Engineer: A tyrosine on one of the target's helices sits amid the site, with a methionine and a lysine nearby. The target is a tetratricopeptide repeat domain protein from Cytophagales, possibly just one domain of it, and the binder is a 64-residue minibinder.

Target sequence: MTTLTNPSYIKNNIMKNNKAKLSRSHQAIILMQQAKQLFESNNYNEAIQYYTRVIDLGTTLNNLAYTLYMRGCTYEAVGNIEEACIDWNEAQKLNIVHSLGVDFVEEALSKYQVN

Starting binder: SSSVSVFAHNGEDGSISVMAFTSRSYVEIAIDARGLSREERREVARRAGRIVERAVRELEAARA

The predicted pose of the binder on its target:
Amino acid sequence: MTTLTNPSYIKNNIMKNNKAKLSRSHQAIILMQQAKQLFESNNYNEAIQYYTRVIDLGTTLNNLAYTLYMRGCTYEAVGNIEEACIDWNEAQKLNIVHSLGVDFVEEALSKYQVN
Amino acid sequence: SSSVSVFAHNGEDGSISVMAFTSRSYVEIAIDARGLSREERREVARRAGRIVERAVRELEAARA
Repeated sequence: MTTLTNPSYIKNNIMKNNKAKLSRSHQAIILMQQAKQLFESNNYNEAIQYYTRVIDLGTTLNNLAYTLYMRGCTYEAVGNIEEACIDWNEAQKLNIVHSLGVDFVEEALSKYQVN
Repeated sequence: SSSVSVFAHNGEDGSISVMAFTSRSYVEIAIDARGLSREERREVARRAGRIVERAVRELEAARA
């Protein structure tokens, strides 16, 4: 990490960037929906490309965590377990307190723990 | 016909965020869950998930 962002600076800049962030959030949702359709059609390589576009877009942390989780699941579906675990570990680092019922990321990673 | 994806997570501010979506529709809500126990938060997330899932299905029906 070459740059540390001051939390109060981030909050002060939120108002200036809200319009751009909302636009990227809408774009991310569209790409996530297209990736979902591809995933459900077993078009995994294309789904990976669409999930990658969401990640590159710089969207909200919620969308990013979901997308990393799903790209991991898509890598798993094509047998790329190493890449899947990389994505799941990145989702875990986003400091997102996951569902009280199910931690999808923790569950996914547990499948491939080495004893 | 697209299945409905439902994803719930805890926010750092004590909220629960629940989203549901298909290839065509998206709904998200945030619920103030400060002070709730782990079991209470789990139940809120489960019920909220059903609510937003139903909302997405109603939106899909309106678009048909």

How do they meet?

Analyst: The structures and binding effects here all come from computation, and none from measurement. That tyrosine is the target's Y66. The binder lays three strands against the target's helices, and its first strand pairs with a target loop around V97 to S99. Each trial is compared with the reference, the best design so far.

Engineer: The first trial is F to R at position 21, in the binder's second strand.

Analyst: It is predicted to be strongly deleterious. F21 rests against the target's M32, K36 and Y66, and the arginine variant has no reliable placement. A positive charge is probably unwelcome on that largely nonpolar surface, next to a lysine.

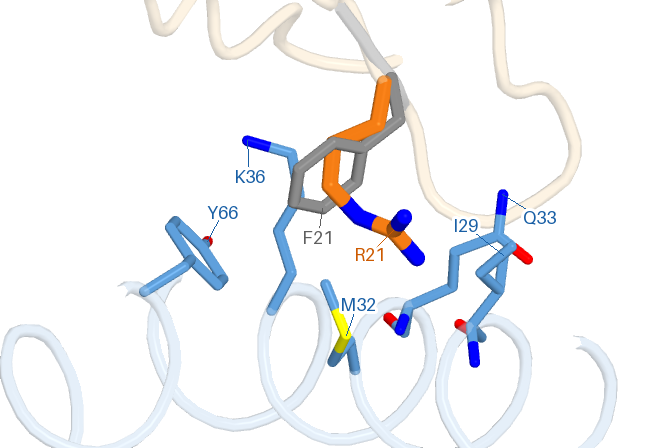
F to R at binder position 21, laid onto the earlier pose near target M32, K36 and Y66, with the old side chain gray, the new one orange and target residues blue. In every panel, a dashed line is a polar contact in that particular model; the description keeps to bonds found in a majority of the models.

Engineer: What about F to G at 21, with R to L at position 42 in the helix?

Analyst: The pair underperforms badly in silico, leaving the pose uncertain. Glycine removes the ring that covers M32 and Y66 and tends to weaken strands, while leucine replaces an arginine lying against the target's L100 and G101. Either could be responsible.

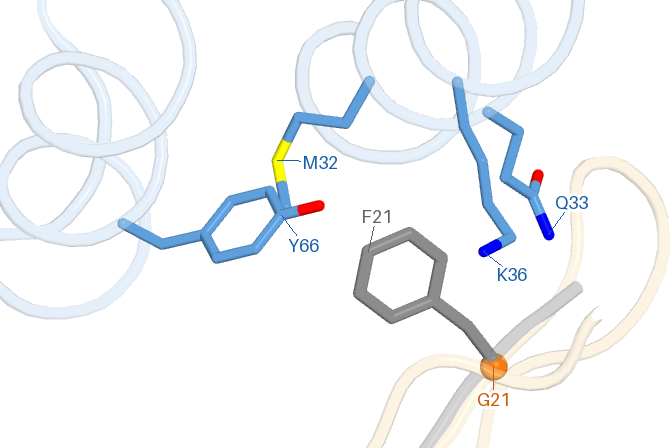
F to G at binder position 21, laid onto the earlier pose beside target M32, Q33, K36 and Y66.

Engineer: And M to Y at position 19, also in the second strand?

Analyst: That is predicted to destabilize the complex. M19 leans on the target's Y66, and a rigid ring may fit there less easily than flexible methionine. The variant's pose is too uncertain to confirm this.

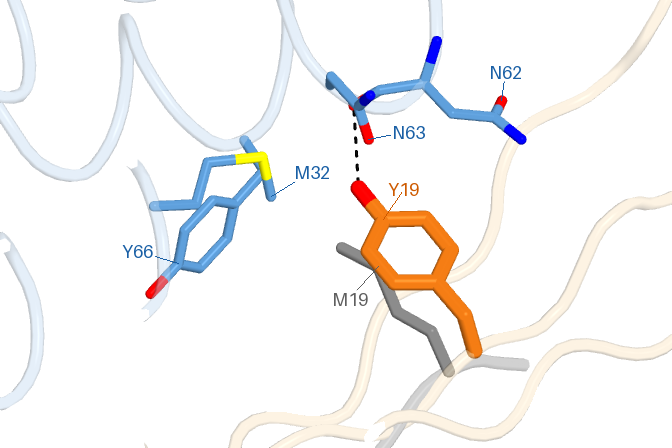
M to Y at binder position 19, with target M32, N62, N63 and Y66.

Engineer: Take A to L at position 8, in the first strand, with F to W at 21.

Analyst: Together they are predicted to be highly deleterious. A8 hydrogen-bonds through its backbone to the target's H98 and S99, and F21 covers the patch by Y66. Both substitutions add bulk, so crowding is plausible, but without a dependable pose or separate tests neither can be singled out.

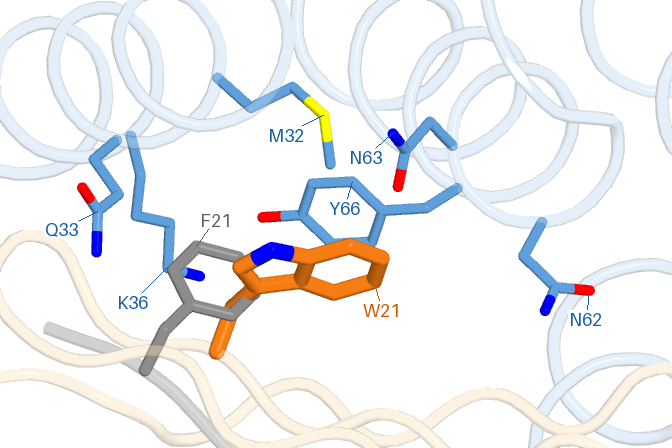
F to W at binder position 21, with target residues including M32, K36 and Y66.

Engineer: How does Y to R at position 26, in the third strand, fare?

Analyst: It underperforms by a wide margin in silico. Y26 lies against the target's I29, and no convincing pose emerges with arginine. I infer that a flexible, charged side chain covers the isoleucine less well than a flat ring.

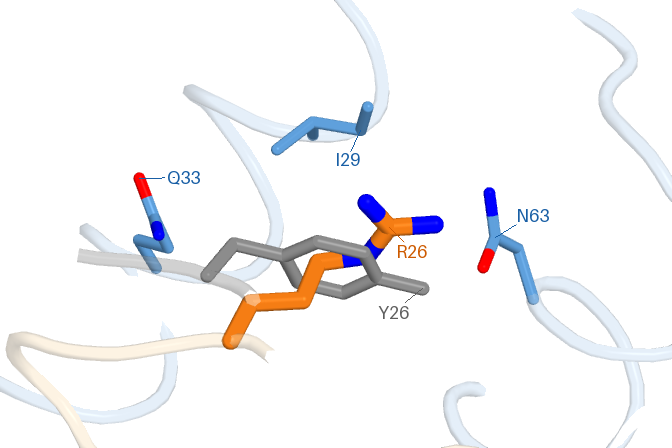
Y to R at binder position 26, with target I29, Q33 and N63.

Engineer: Next is E to D at position 12, in a loop, with F to L at 21.

Analyst: This pair is predicted to be beneficial and becomes the reference. L21 keeps the contacts with the target's M32, K36 and Y66 and adds Q33. E12 only grazes the target's N95, and D12 has no lasting contact. Elsewhere, binder S5 reaches Y66 and binder V6 engages S99 and L100, while binder H9 leaves I96. A smaller hydrophobic side chain may let the sheet settle closer, although the trial cannot separate the two substitutions.

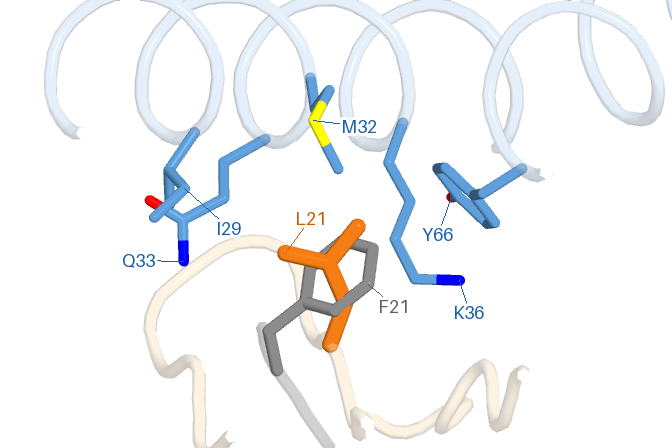
F to L at binder position 21, with target I29, M32, Q33, K36 and Y66.

Engineer: With both carried forward, what does H to R at position 9 do?

Analyst: It is predicted to stabilize the complex, so R9 joins the reference. In the preceding model, this first-strand histidine touches the target's L61, N62 and N95 and hydrogen-bonds to the L94 backbone. Arginine keeps that bond, lies along L61, L94 and I96, and hydrogen-bonds to N62. Its long stem and polar tip seem to suit this mixed surface. Binder M19 and E28 also pick up N62, while V6 loses S99 and L100, and F7 loses A65.

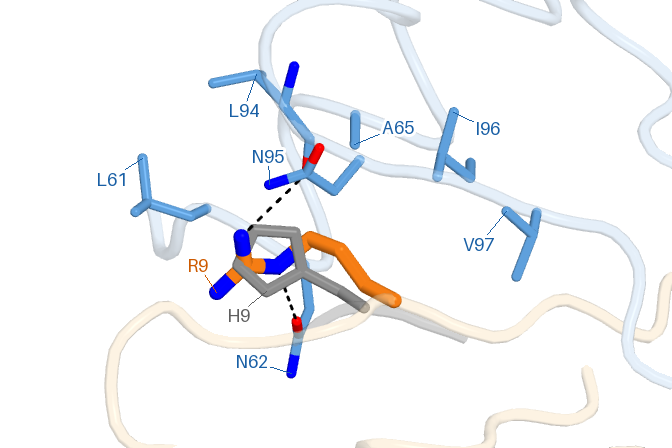
H to R at binder position 9, with target residues including L61, N62, L94 and I96.

Engineer: What of S to A at position 17, in the second strand?

Analyst: The prediction is neutral, and serine stays. Its hydrogen bond to the target's N62 gives way to a faint touch from alanine. That bond appears dispensable, perhaps because N62 has other partners.

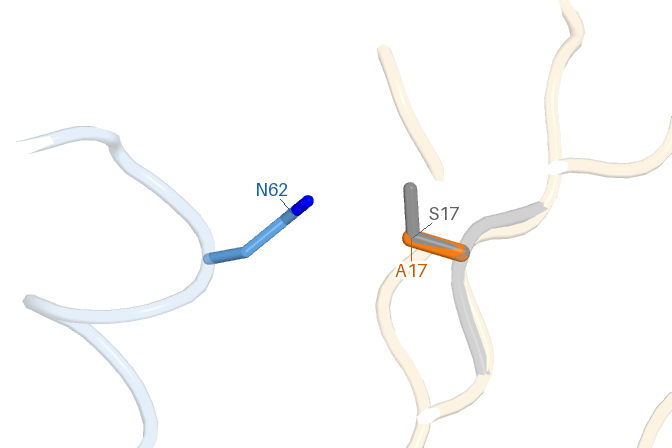
S to A at binder position 17 near target N62, with the old binder laid onto the new pose.

Engineer: And E to T at position 28, in the third strand?

Analyst: That is also predicted to be neutral, so it is not kept. The shorter threonine loses glutamate's hydrogen bond to the target's N62, while binder Y26 gains one to N63. The two changes may offset each other.

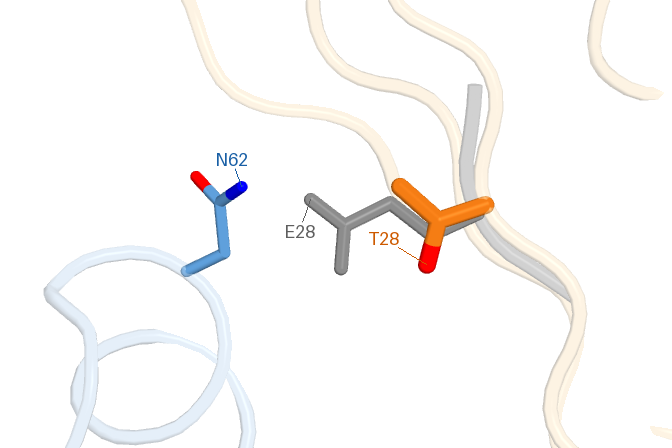
E to T at binder position 28, with target N62.

Engineer: What does M to Y at 19 do on the present reference?

Analyst: It again underperforms in silico, this time with a pose to inspect. M19 now rests on the target's N62. Tyrosine keeps that contact, hydrogen-bonds to the N62 backbone and reaches Y66, while binder F7 gains Y69. These added contacts do not explain the outcome, and methionine stays.

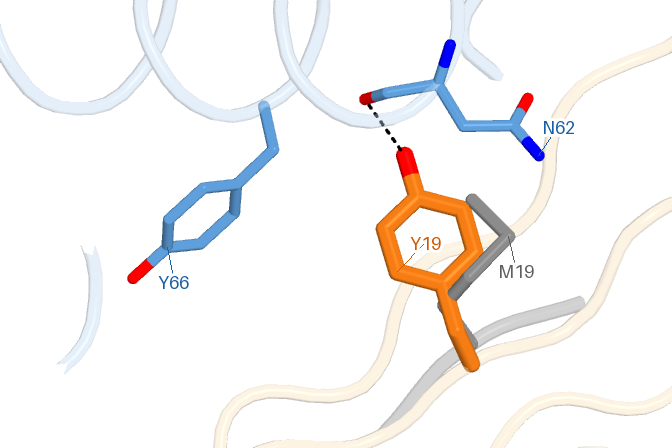
M to Y at binder position 19, with target N62 and Y66.

Engineer: Consider S to D at position 25, in the loop before the third strand.

Analyst: It is predicted to be neutral. Both residues hydrogen-bond to the target's Q33 through their backbone, which probably explains why the side chain matters little. The reference keeps serine.

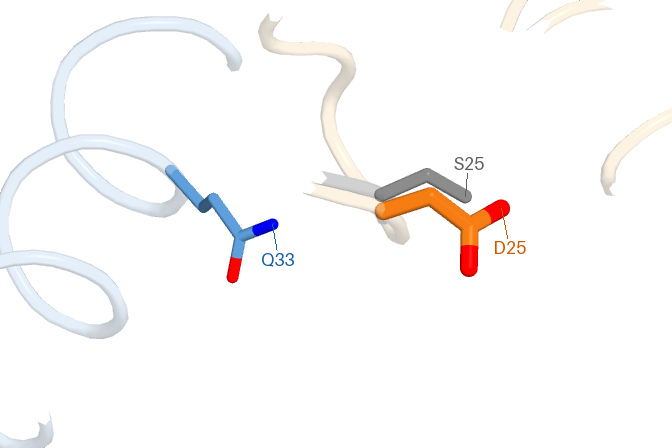
S to D at binder position 25, with target Q33.

Engineer: How about N to E at position 10, in the first strand?

Analyst: It neither outperforms nor underperforms in silico, and asparagine remains. Position 10, paired with the target's V97 at the start, now pairs backbone to backbone with N95. Glutamate preserves that pairing, which needs no particular side-chain group.

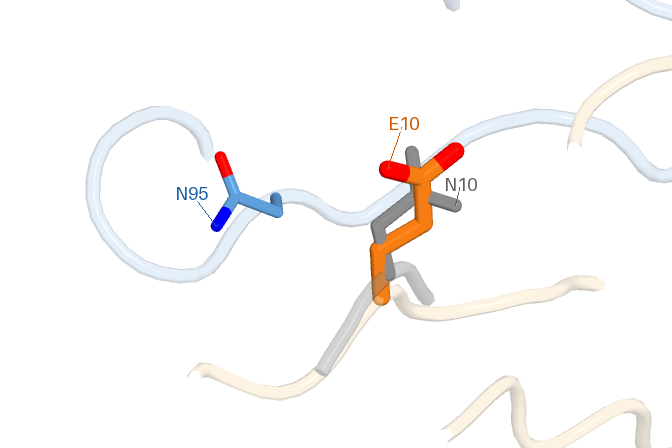
N to E at binder position 10, with target N95.

Engineer: Then S to D at position 5, earlier in that strand?

Analyst: Aspartate outperforms serine in silico and enters the reference. S5 hydrogen-bonds to the target's K36 and touches Y66. D5 sits against both, forming a salt bridge with K36 and a hydrogen bond with Y66. The likely advantage is that one short carboxylate serves both the lysine's charge and the tyrosine's hydroxyl.

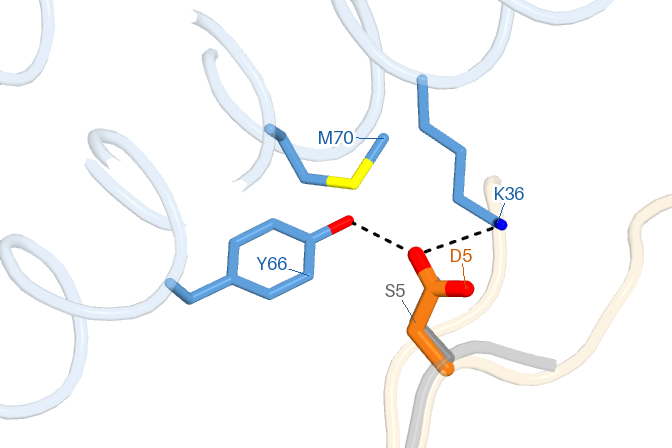
S to D at binder position 5, with target K36, Y66 and M70.

Engineer: What happens with R to K at position 42?

Analyst: The substitution is predicted to be neutral and is not adopted. In this reference, R42 only brushes the target's H98 and S99, and lysine just skims G101. The charge is preserved at the rim of the interface, so little seems to be at stake.

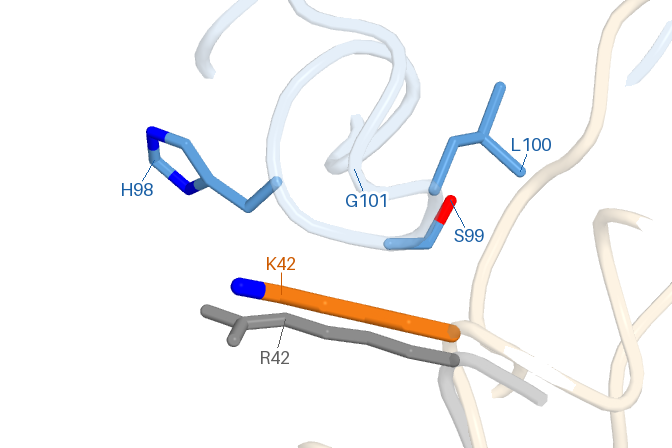
R to K at binder position 42, with target H98, S99, L100 and G101.

Engineer: Now D to Y at 5, together with S to Y at 17.

Analyst: These are predicted to destabilize the complex severely, and the binder has no trustworthy placement. Y5 cannot make aspartate's salt bridge to the target's K36, and Y17 puts a large ring where a small serine bonds to N62. Alanine is tolerated at 17, but that says little about added bulk, so either tyrosine could do the damage.

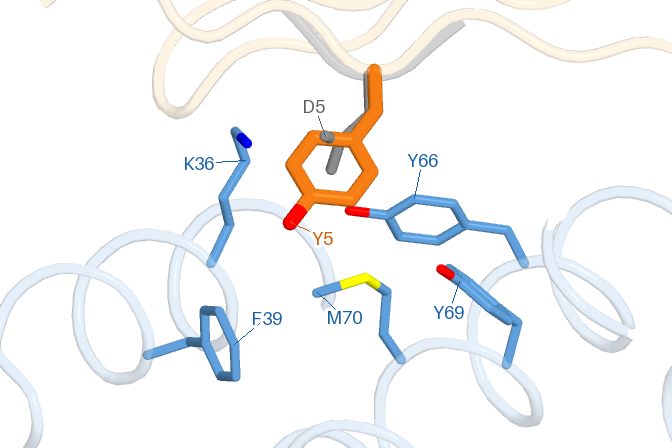
D to Y at binder position 5, laid onto the earlier pose near target residues including K36, Y66 and M70.

Engineer: And S to E at position 2, in the binder's opening loop?

Analyst: Its predicted effect is neutral, so the reference stands. S2 hydrogen-bonds to the target's E40, whereas glutamate lies against K36, and binder S3 loses its backbone bond to E40. This looks like an even trade.

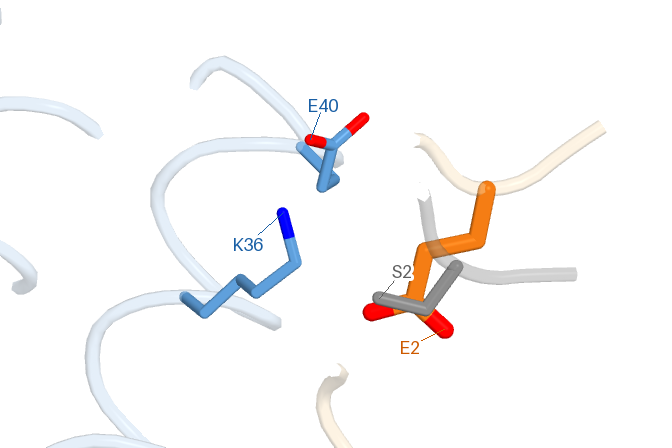
S to E at binder position 2, with target K36 and E40.

Engineer: What about L back to F at 21, with Y to T at 26?

Analyst: The combination is predicted to be strongly deleterious. F21 retains the target's M32 and Y66 but loses leucine's contact with Q33. T26 still touches I29 and adds a hydrogen bond to Q33, and binder S23 meets K36. However, binder T22 and S25 both lose their backbone bonds to Q33. Disturbing that loop may be the cost, though neither substitution is isolated.

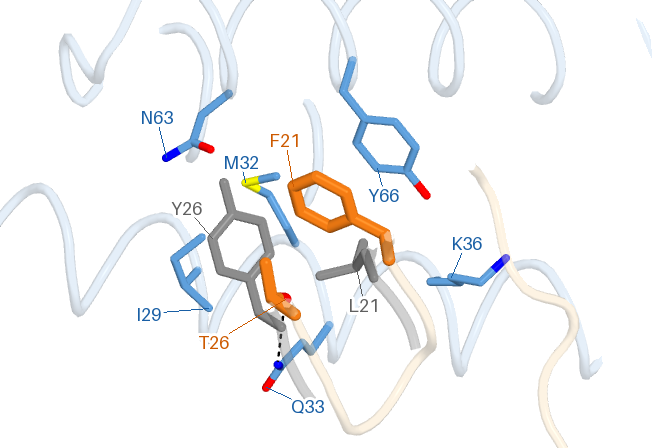
L to F at binder position 21 and Y to T at 26, with target residues including I29, M32, Q33 and Y66.

Engineer: Which design comes out best overall?

Analyst: The one combining S to D at 5, H to R at 9, E to D at 12 and F to L at 21. It far outperforms the start in silico, and its interface is predicted with confidence.

Final binder: SSSVDVFARNGDDGSISVMALTSRSYVEIAIDARGLSREERREVARRAGRIVERAVRELEAARA

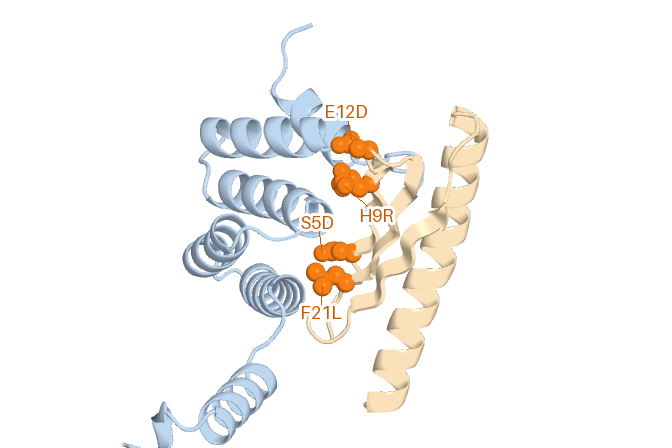
The final complex, with the target pale blue, the binder pale orange and the side chains that differ from the start as orange spheres.

Engineer: So what does this target want from a binder?

Analyst: The predictions favor a short acid at binder position 5, linking the target's K36 and Y66, and arginine at 9, reaching along L61 and L94 with hydrogen bonds to N62 and the L94 backbone. They favor a medium hydrophobic residue at 21 over M32, Q33 and Y66, with the caveat that leucine arrives alongside D12. They also favor keeping methionine at 19 and tyrosine at 26, against the target's I29.

In the best model, binder F7 rests on Y66, and backbone bonds link binder positions 8 and 10 to the target's V97 and N95, and 22 and 25 to Q33. Positions 2, 10, 17, 25, 28 and 42 each tolerate the substitution tried alone there.

The predictions argue against arginine at 21 or 26 and tyrosine at 19. Glycine or tryptophan at 21, leucine at 8 or 42, tyrosine at 5 or 17, and threonine at 26 are suspect too, though each underperforms in silico only as part of a pair.